User: The target is a TetR family transcriptional regulator from Mycobacteriaceae.

Target sequence: MSARPEPQAAGTRRSQSRPARTTKLSREAIVNAALTFLDREGWDALTINALANQLGTKGPSLYNHVDSLDDLRRTVRMRVIDDIIEMLNTVGAGRTRDDAVSVMASAYRSYAHHHPGRYSAFTRMPFGGTTPSTRLPPERPPDP

Starting antibody Fv, with heavy (H:) and light (L:) chains each numbered sequentially: VH: EVQLVESGGGLVKPGGSLKLSCAASGFTFSKFLMSWVRQTPEKRLEWVAMITRGGGGKYYPDSVKGRFTISRDNAKNTLYLQMSSLRSEDTAMYYCARDDGEDDDYYWGQGTLVTVSA VL: DIQMTQSPASQSASLGESVTITCLASQTIKKWLAWYQQKPGKSPQLLIYAADNLADGVPSRFSGSGSGTKFSFKISSLQAEDFVSYYCQQDYIEIYTFGGGTKLEIK

This is the structural model for those sequences.
């Protein structure tokens, strides 16, 4: 009893080498992962390291595709804006003006209700005057 | 073939300034993280600056923060390190390094020597 | 900054022996630790990434383990070419930091 053979290491190695490959990082994959992150953790928790952990990688790997945390946040915000605009255009298409406004208002409210983290990216982005974390101090750098 | 050629090293007095350059060729410079790494006479390795592809992120250890500034000119395929308020402990071989991040693979130049001595 | 404490600073050993080098991180770096070999006059060469993955072309006598804050690097069956210097490095956070190095000397 109980002397069943275990699977061979060679078979395990062959299986891992093919299907265990992670999806290569891309700017699009990072933005898609950020949207999922926002649905779970919200806007204020979004950092390079937190997103890298979700993607099973490290922070420097993400910097190959985004230039800073500010760049990531700006890109995610633009994606949310574009998604909302696309949704509004879709639900409003082919309707009278009053009906289109009503349906679009309902769709907007539904979006905010179902994706509060994504909605926060749209509404909570800093307005004007915000200094990106990548800006140099106010001193003029020496010219070459 | 990937080449990283550092220049601008030399002898400087404490409190002085020096600007290092790294000419890159053989790859698309603007698509990589770039770094400066130094090795002291005691053979200690220290990562002293990193810059993201577009220059939006610049990172420094506490030992050089406020004294060193990394920059890049993607049109000229050149990385820079502006060093100021130099100290004797900044004496080292300074390497330019390319970092692809995804494969933990770094390409290092041959280095330029900086000596800080009275 | 994340401090990496590498020990020992030097180690004597004979051909065919095994040696173990340890790195401690001042905070968790998960698995994001690399091990490098540096031959005299050369830049460091990657041996192990993500704590326990051998880089391409690295002999299987090299191995790594650990996660969180404590990491080990082992060379089994030491060869003559292995008596050089070794460094750990965290690459978890954007300013990478190195351990102090270990010089391996033939007894």

Model: All structures and outcomes here are computed predictions, unverified by measurement.

User: Is it true that H:Gly56→Gln + H:Gly57→Ser + L:Trp32→Thr would leave binding unaffected?

Model: No, predicted binding drops sharply. Both glycine backbones originally hydrogen-bond to target Asp67, while L:Trp32 rests against target Thr57 and Lys58. The variant cannot be placed reliably, so a distorted glycine turn and lost aromatic packing are only possible causes.

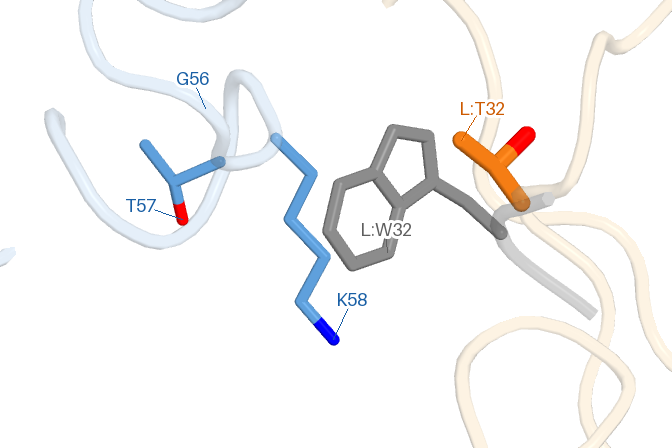
L:Trp32→Thr overlaid on the earlier pose, with the old side chain gray, the new orange, and target Gly56, Thr57 and Lys58 blue. Each close-up shows one of several predicted models, with close polar atoms joined by dashes; only those that persist from model to model count as bonds in the text.

User: L:Tyr96→Asn: good idea or bad idea for binding?

Model: Neither, really. Modelled binding holds steady. The ring's contact with target Pro60 disappears, but a shifted pose adds hydrogen bonds to target Asn53, Gly59 and Tyr63, perhaps compensating. The starting antibody remains the working design.

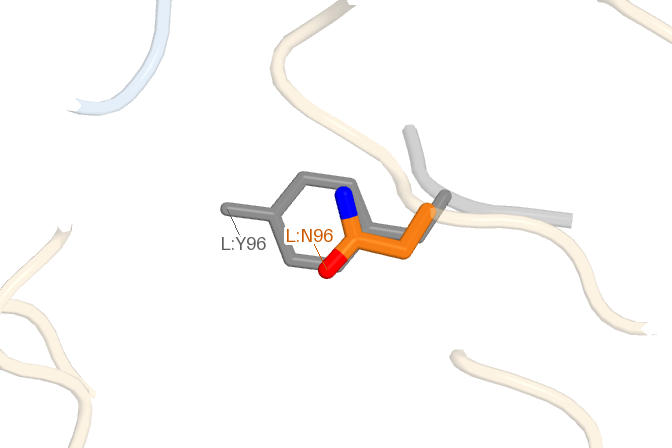
L:Tyr96→Asn, with no target residue close enough to draw.

User: Should H:Leu33→Phe + H:Asp100→Ser + H:Glu102→Leu go into affinity maturation?

Model: No, it is predicted to undermine binding severely. Beforehand, H:Leu33 lies against target Tyr63, H:Asp100 grazes target Asn64, and H:Glu102 hydrogen-bonds to target His65. Leucine's side chain cannot form that bond, but no dependable pose emerges, and any of the substitutions could be responsible.

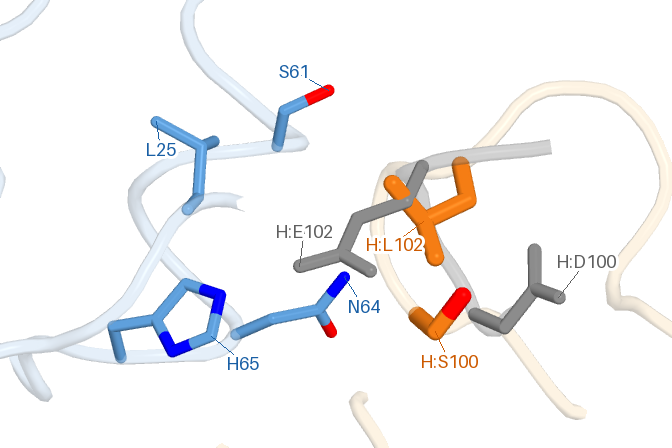
H:Glu102→Leu + H:Asp100→Ser overlaid on the earlier pose, near target Ser61, Asn64 and His65.

User: Will the target be bound less tightly after H:Glu102→Asp?

Model: No, more tightly in the prediction, so this joins the working design. The shorter acid trades target His65 for hydrogen bonds to target Ser61 and Asn64, suggesting a better fit against this helix. As the pose shifts, H:Asp103 takes over the salt bridge to target Lys58 from H:Asp104.

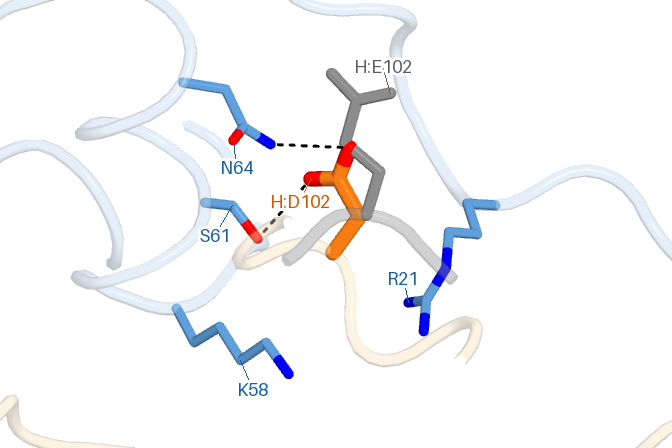
H:Glu102→Asp with target Arg21, Lys58, Ser61 and Asn64.

User: How does H:Leu33→Ile + L:Lys30→Leu + L:Asp91→Glu look for binding?

Model: Poor; computed binding deteriorates. The positions keep their respective target partners, Tyr63, Asn53 (faintly) and Lys58, but L:Glu91 retains only the salt bridge, without aspartate's packing. Hydrogen bonds elsewhere to target Ser61 and Arg18 also vanish. The longer acid may fit less snugly, though this trial doesn't isolate it.

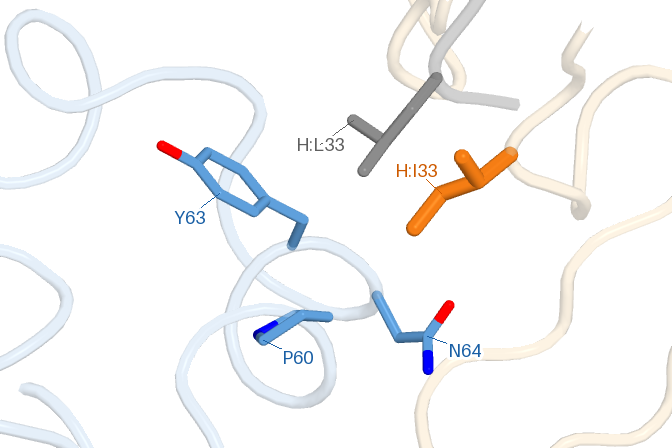
H:Leu33→Ile beside target Pro60, Tyr63 and Asn64.

User: Is it true that H:Arg53→Lys would leave binding unaffected?

Model: Yes, predicted binding is essentially unaffected, and arginine stays. Lysine likewise leans on target Asn64 and hydrogen-bonds to its backbone, so either long, basic side chain seems to serve.

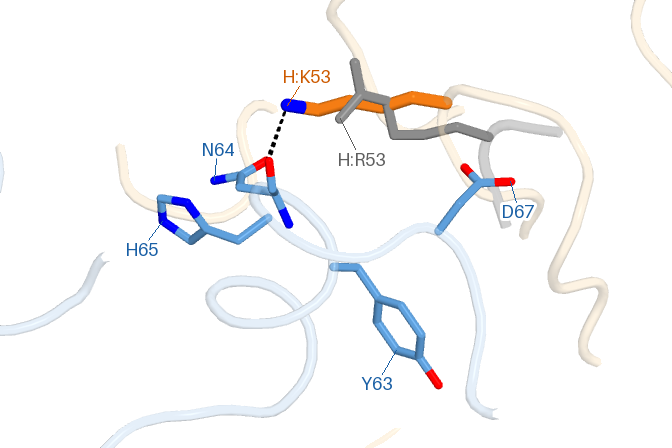
H:Arg53→Lys beside target Asn64 and Asp67.

User: H:Arg53→Leu + H:Asp104→Asn + L:Trp32→His: good idea or bad?

Model: Neither; expected affinity holds steady, and none is kept. H:Leu53 loses the hydrogen bond to target Asn64 but still packs there, suggesting that bond is dispensable. L:His32 keeps target Lys58 while losing Thr57, and H:Asn104 merely brushes that lysine, replacing an acid with no stable partner.

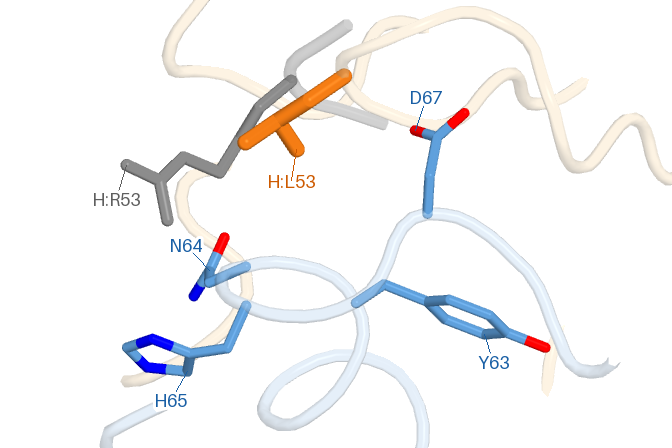
H:Arg53→Leu beside target Asn64 and Asp67.

User: Should L:Ile93→Thr go into affinity maturation?

Model: Yes, it is predicted to boost binding and enters the working design. Isoleucine skims target Asn49; threonine skims both that residue and target Pro60. The pose shifts, returning the target Lys58 salt bridge from H:Asp103 to H:Asp104. A smaller side chain may suit this edge, but such faint contacts don't explain the gain.

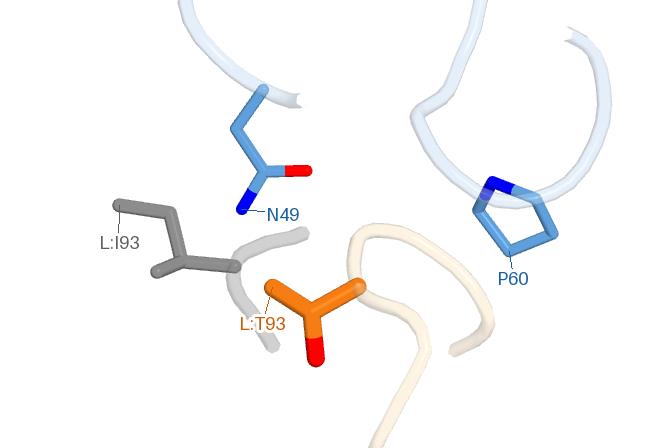
L:Ile93→Thr near target Asn49 and Pro60.

User: Will the target be bound less tightly after L:Ile95→Val?

Model: No, about equally tightly as modelled. Neither side chain makes lasting contact with the target, which probably explains the tolerance. Isoleucine stays.

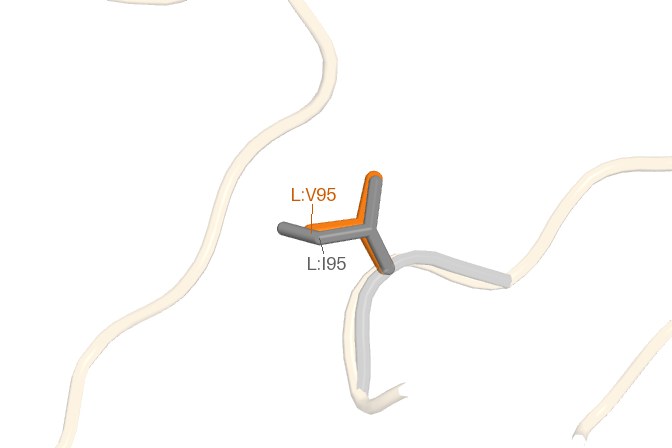
L:Ile95→Val, with no target residue close enough to draw.

User: How does H:Tyr59→Phe + H:Asp102→Arg + H:Tyr107→Phe look?

Model: Unremarkable, with predicted binding unchanged, so the working design stands. H:Phe59 still packs against target Tyr63 but loses its hydrogen bond. H:Arg102 swaps aspartate's current bonds to target Arg21 and Asn64 for glancing contacts, and H:Phe107 newly grazes the target's N-terminus. Hydrogen bonds gained elsewhere, to target Asn64 and Tyr63, may offset the losses.

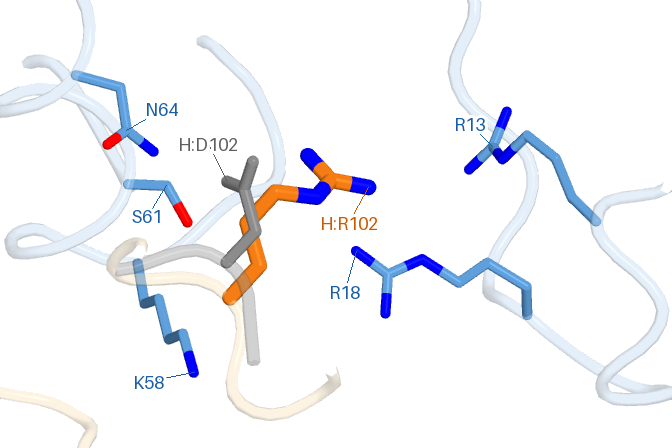
H:Asp102→Arg with target Lys58, Ser61 and Asn64.

User: Is it true that H:Gly56→Asn + H:Gly101→Leu + L:Tyr96→Trp would leave binding unaffected?

Model: No, computed binding falls steeply. H:Asn56 adds contacts with target Asp67 and L:Trp96 retains target Pro60, while H:Leu101 exchanges a backbone hydrogen bond to target Ser61 for packing. The contacts hardly explain so large a fall; replacing flexible glycines may strain the loops.

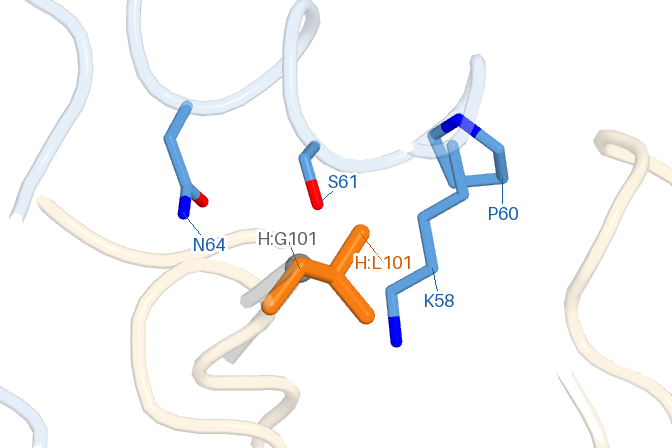
H:Gly101→Leu near target Pro60 and Ser61.

User: H:Thr52→Arg + H:Asp100→Gln + L:Glu94→Val: good idea or bad?

Model: Bad idea; predicted binding drops greatly. In the working design, H:Thr52 nestles against target Tyr63 and Asp67, hydrogen-bonding to the latter's side chain and backbone. H:Asp100 brushes target Asn64, and L:Glu94 meets target Tyr63. Arginine may be too bulky here, but the variant has no trustworthy pose to confirm that.

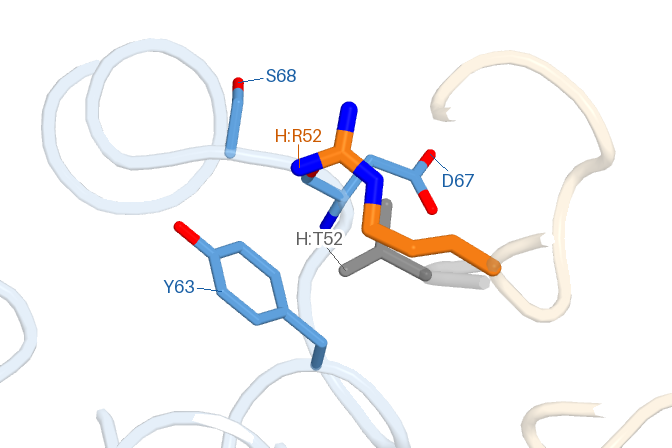
H:Thr52→Arg with target Tyr63, Asp67 and Ser68.

User: Should H:Thr52→His + H:Asp102→Ile + H:Asp103→Gln go into affinity maturation?

Model: No, it is expected to weaken binding drastically. It removes the threonine holding target Asp67, the acid bonding to target Asn64, and the charge now bridging H:Asp103 to target Arg18 and Arg21. Any of these losses could matter, and the new contacts are too uncertain to describe.

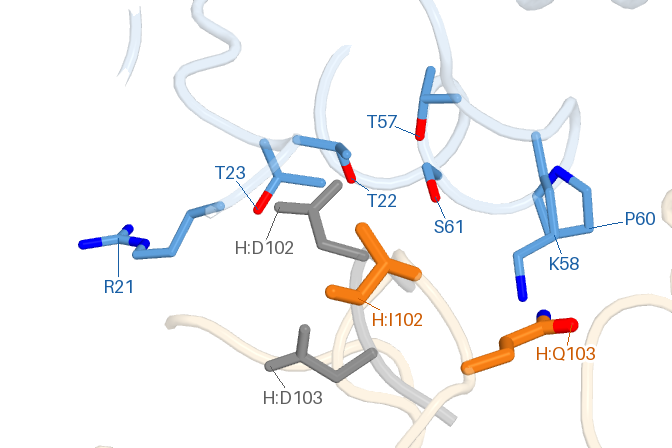
H:Asp102→Ile + H:Asp103→Gln near target Arg21, Lys58 and Ser61.

User: Will the target be bound less tightly after H:Gly54→Lys + H:Tyr59→Phe + L:Tyr92→Leu?

Model: No, more tightly in the prediction, and all three join the working design. H:Lys54 keeps the backbone bond to target Asp67 and adds packing, plausibly helped by opposite charges. H:Phe59 stays against target Tyr63 without its hydrogen bond. L:Leu92 loses a bond to target Asn53 but keeps its backbone link to target Gly59, while L:Thr93 and L:Glu94 now engage target Asn49. No substitution can take sole credit.

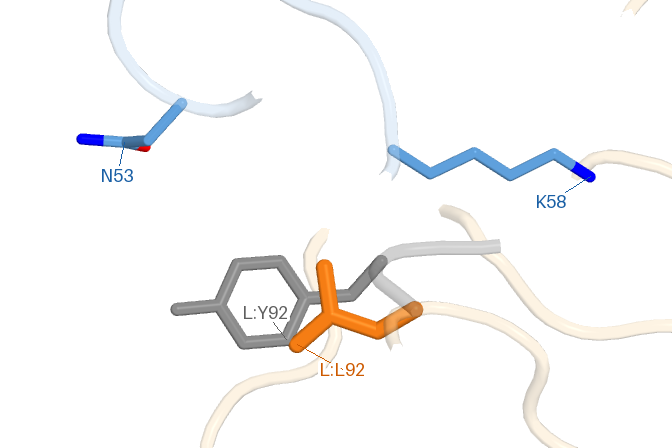
L:Tyr92→Leu beside target Asn53 and Lys58.

User: How does H:Thr52→Ile + L:Lys30→Ser + L:Thr93→Asn look?

Model: Very poor; modelled binding deteriorates sharply. H:Ile52 preserves the packing but loses threonine's hydrogen bonds to target Asp67, and the backbones of H:Arg53, H:Lys54 and H:Gly55 release that residue too. The hydroxyl may therefore organize the loop. However, L:Ser30 also loses a bond to target Asn53, and L:Asn93 only grazes target Asn49.

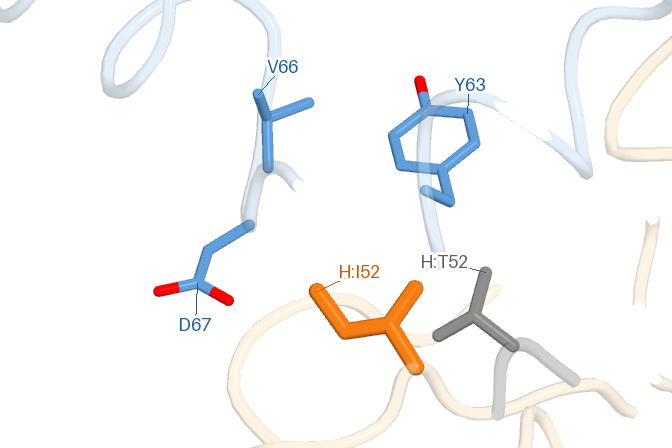
H:Thr52→Ile beside target Tyr63, Val66 and Asp67.

User: Which design is best overall, and what does this target want?

Model: The best carries H:Gly54→Lys + H:Tyr59→Phe + H:Glu102→Asp + L:Tyr92→Leu + L:Ile93→Thr. It is predicted to bind far better than the start, with a confidently modelled interface.

Its sequence: VH: EVQLVESGGGLVKPGGSLKLSCAASGFTFSKFLMSWVRQTPEKRLEWVAMITRKGGGKFYPDSVKGRFTISRDNAKNTLYLQMSSLRSEDTAMYYCARDDGDDDDYYWGQGTLVTVSA VL: DIQMTQSPASQSASLGESVTITCLASQTIKKWLAWYQQKPGKSPQLLIYAADNLADGVPSRFSGSGSGTKFSFKISSLQAEDFVSYYCQQDLTEIYTFGGGTKLEIK

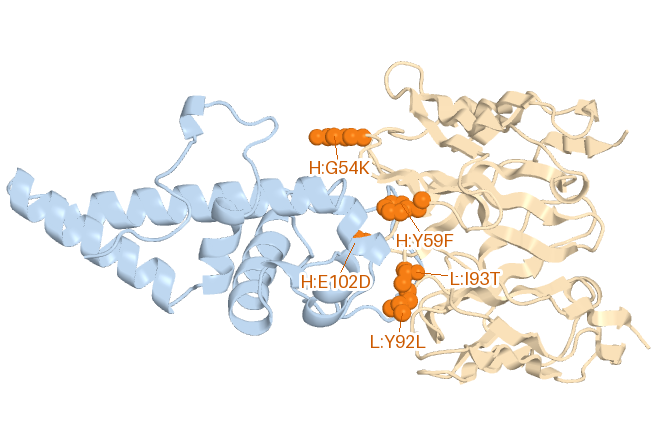
The final complex, with the target pale blue, the binder pale orange and substituted side chains as orange spheres.

The predictions favor a heavy-chain loop cradling target Asp67, using small, polar H:Thr52 and the backbone from H:Arg53 through H:Gly57, with room for H:Lys54. They favor hydrophobic H:Leu33 and H:Phe59 against target Tyr63, and aromatic L:Trp32 with acidic L:Asp91 around target Lys58. Near target Ser61 and Asn64, H:Gly101 offers its backbone and H:Asp102 is preferred to glutamate, although an acid there seems not to be essential. L:Thr93 is preferred to isoleucine beside target Asn49.

The predictions argue against larger residues replacing H:Thr52, H:Gly56, H:Gly57 or H:Gly101, and against altering H:Asp100. Every such trial fares far worse, though always alongside other substitutions.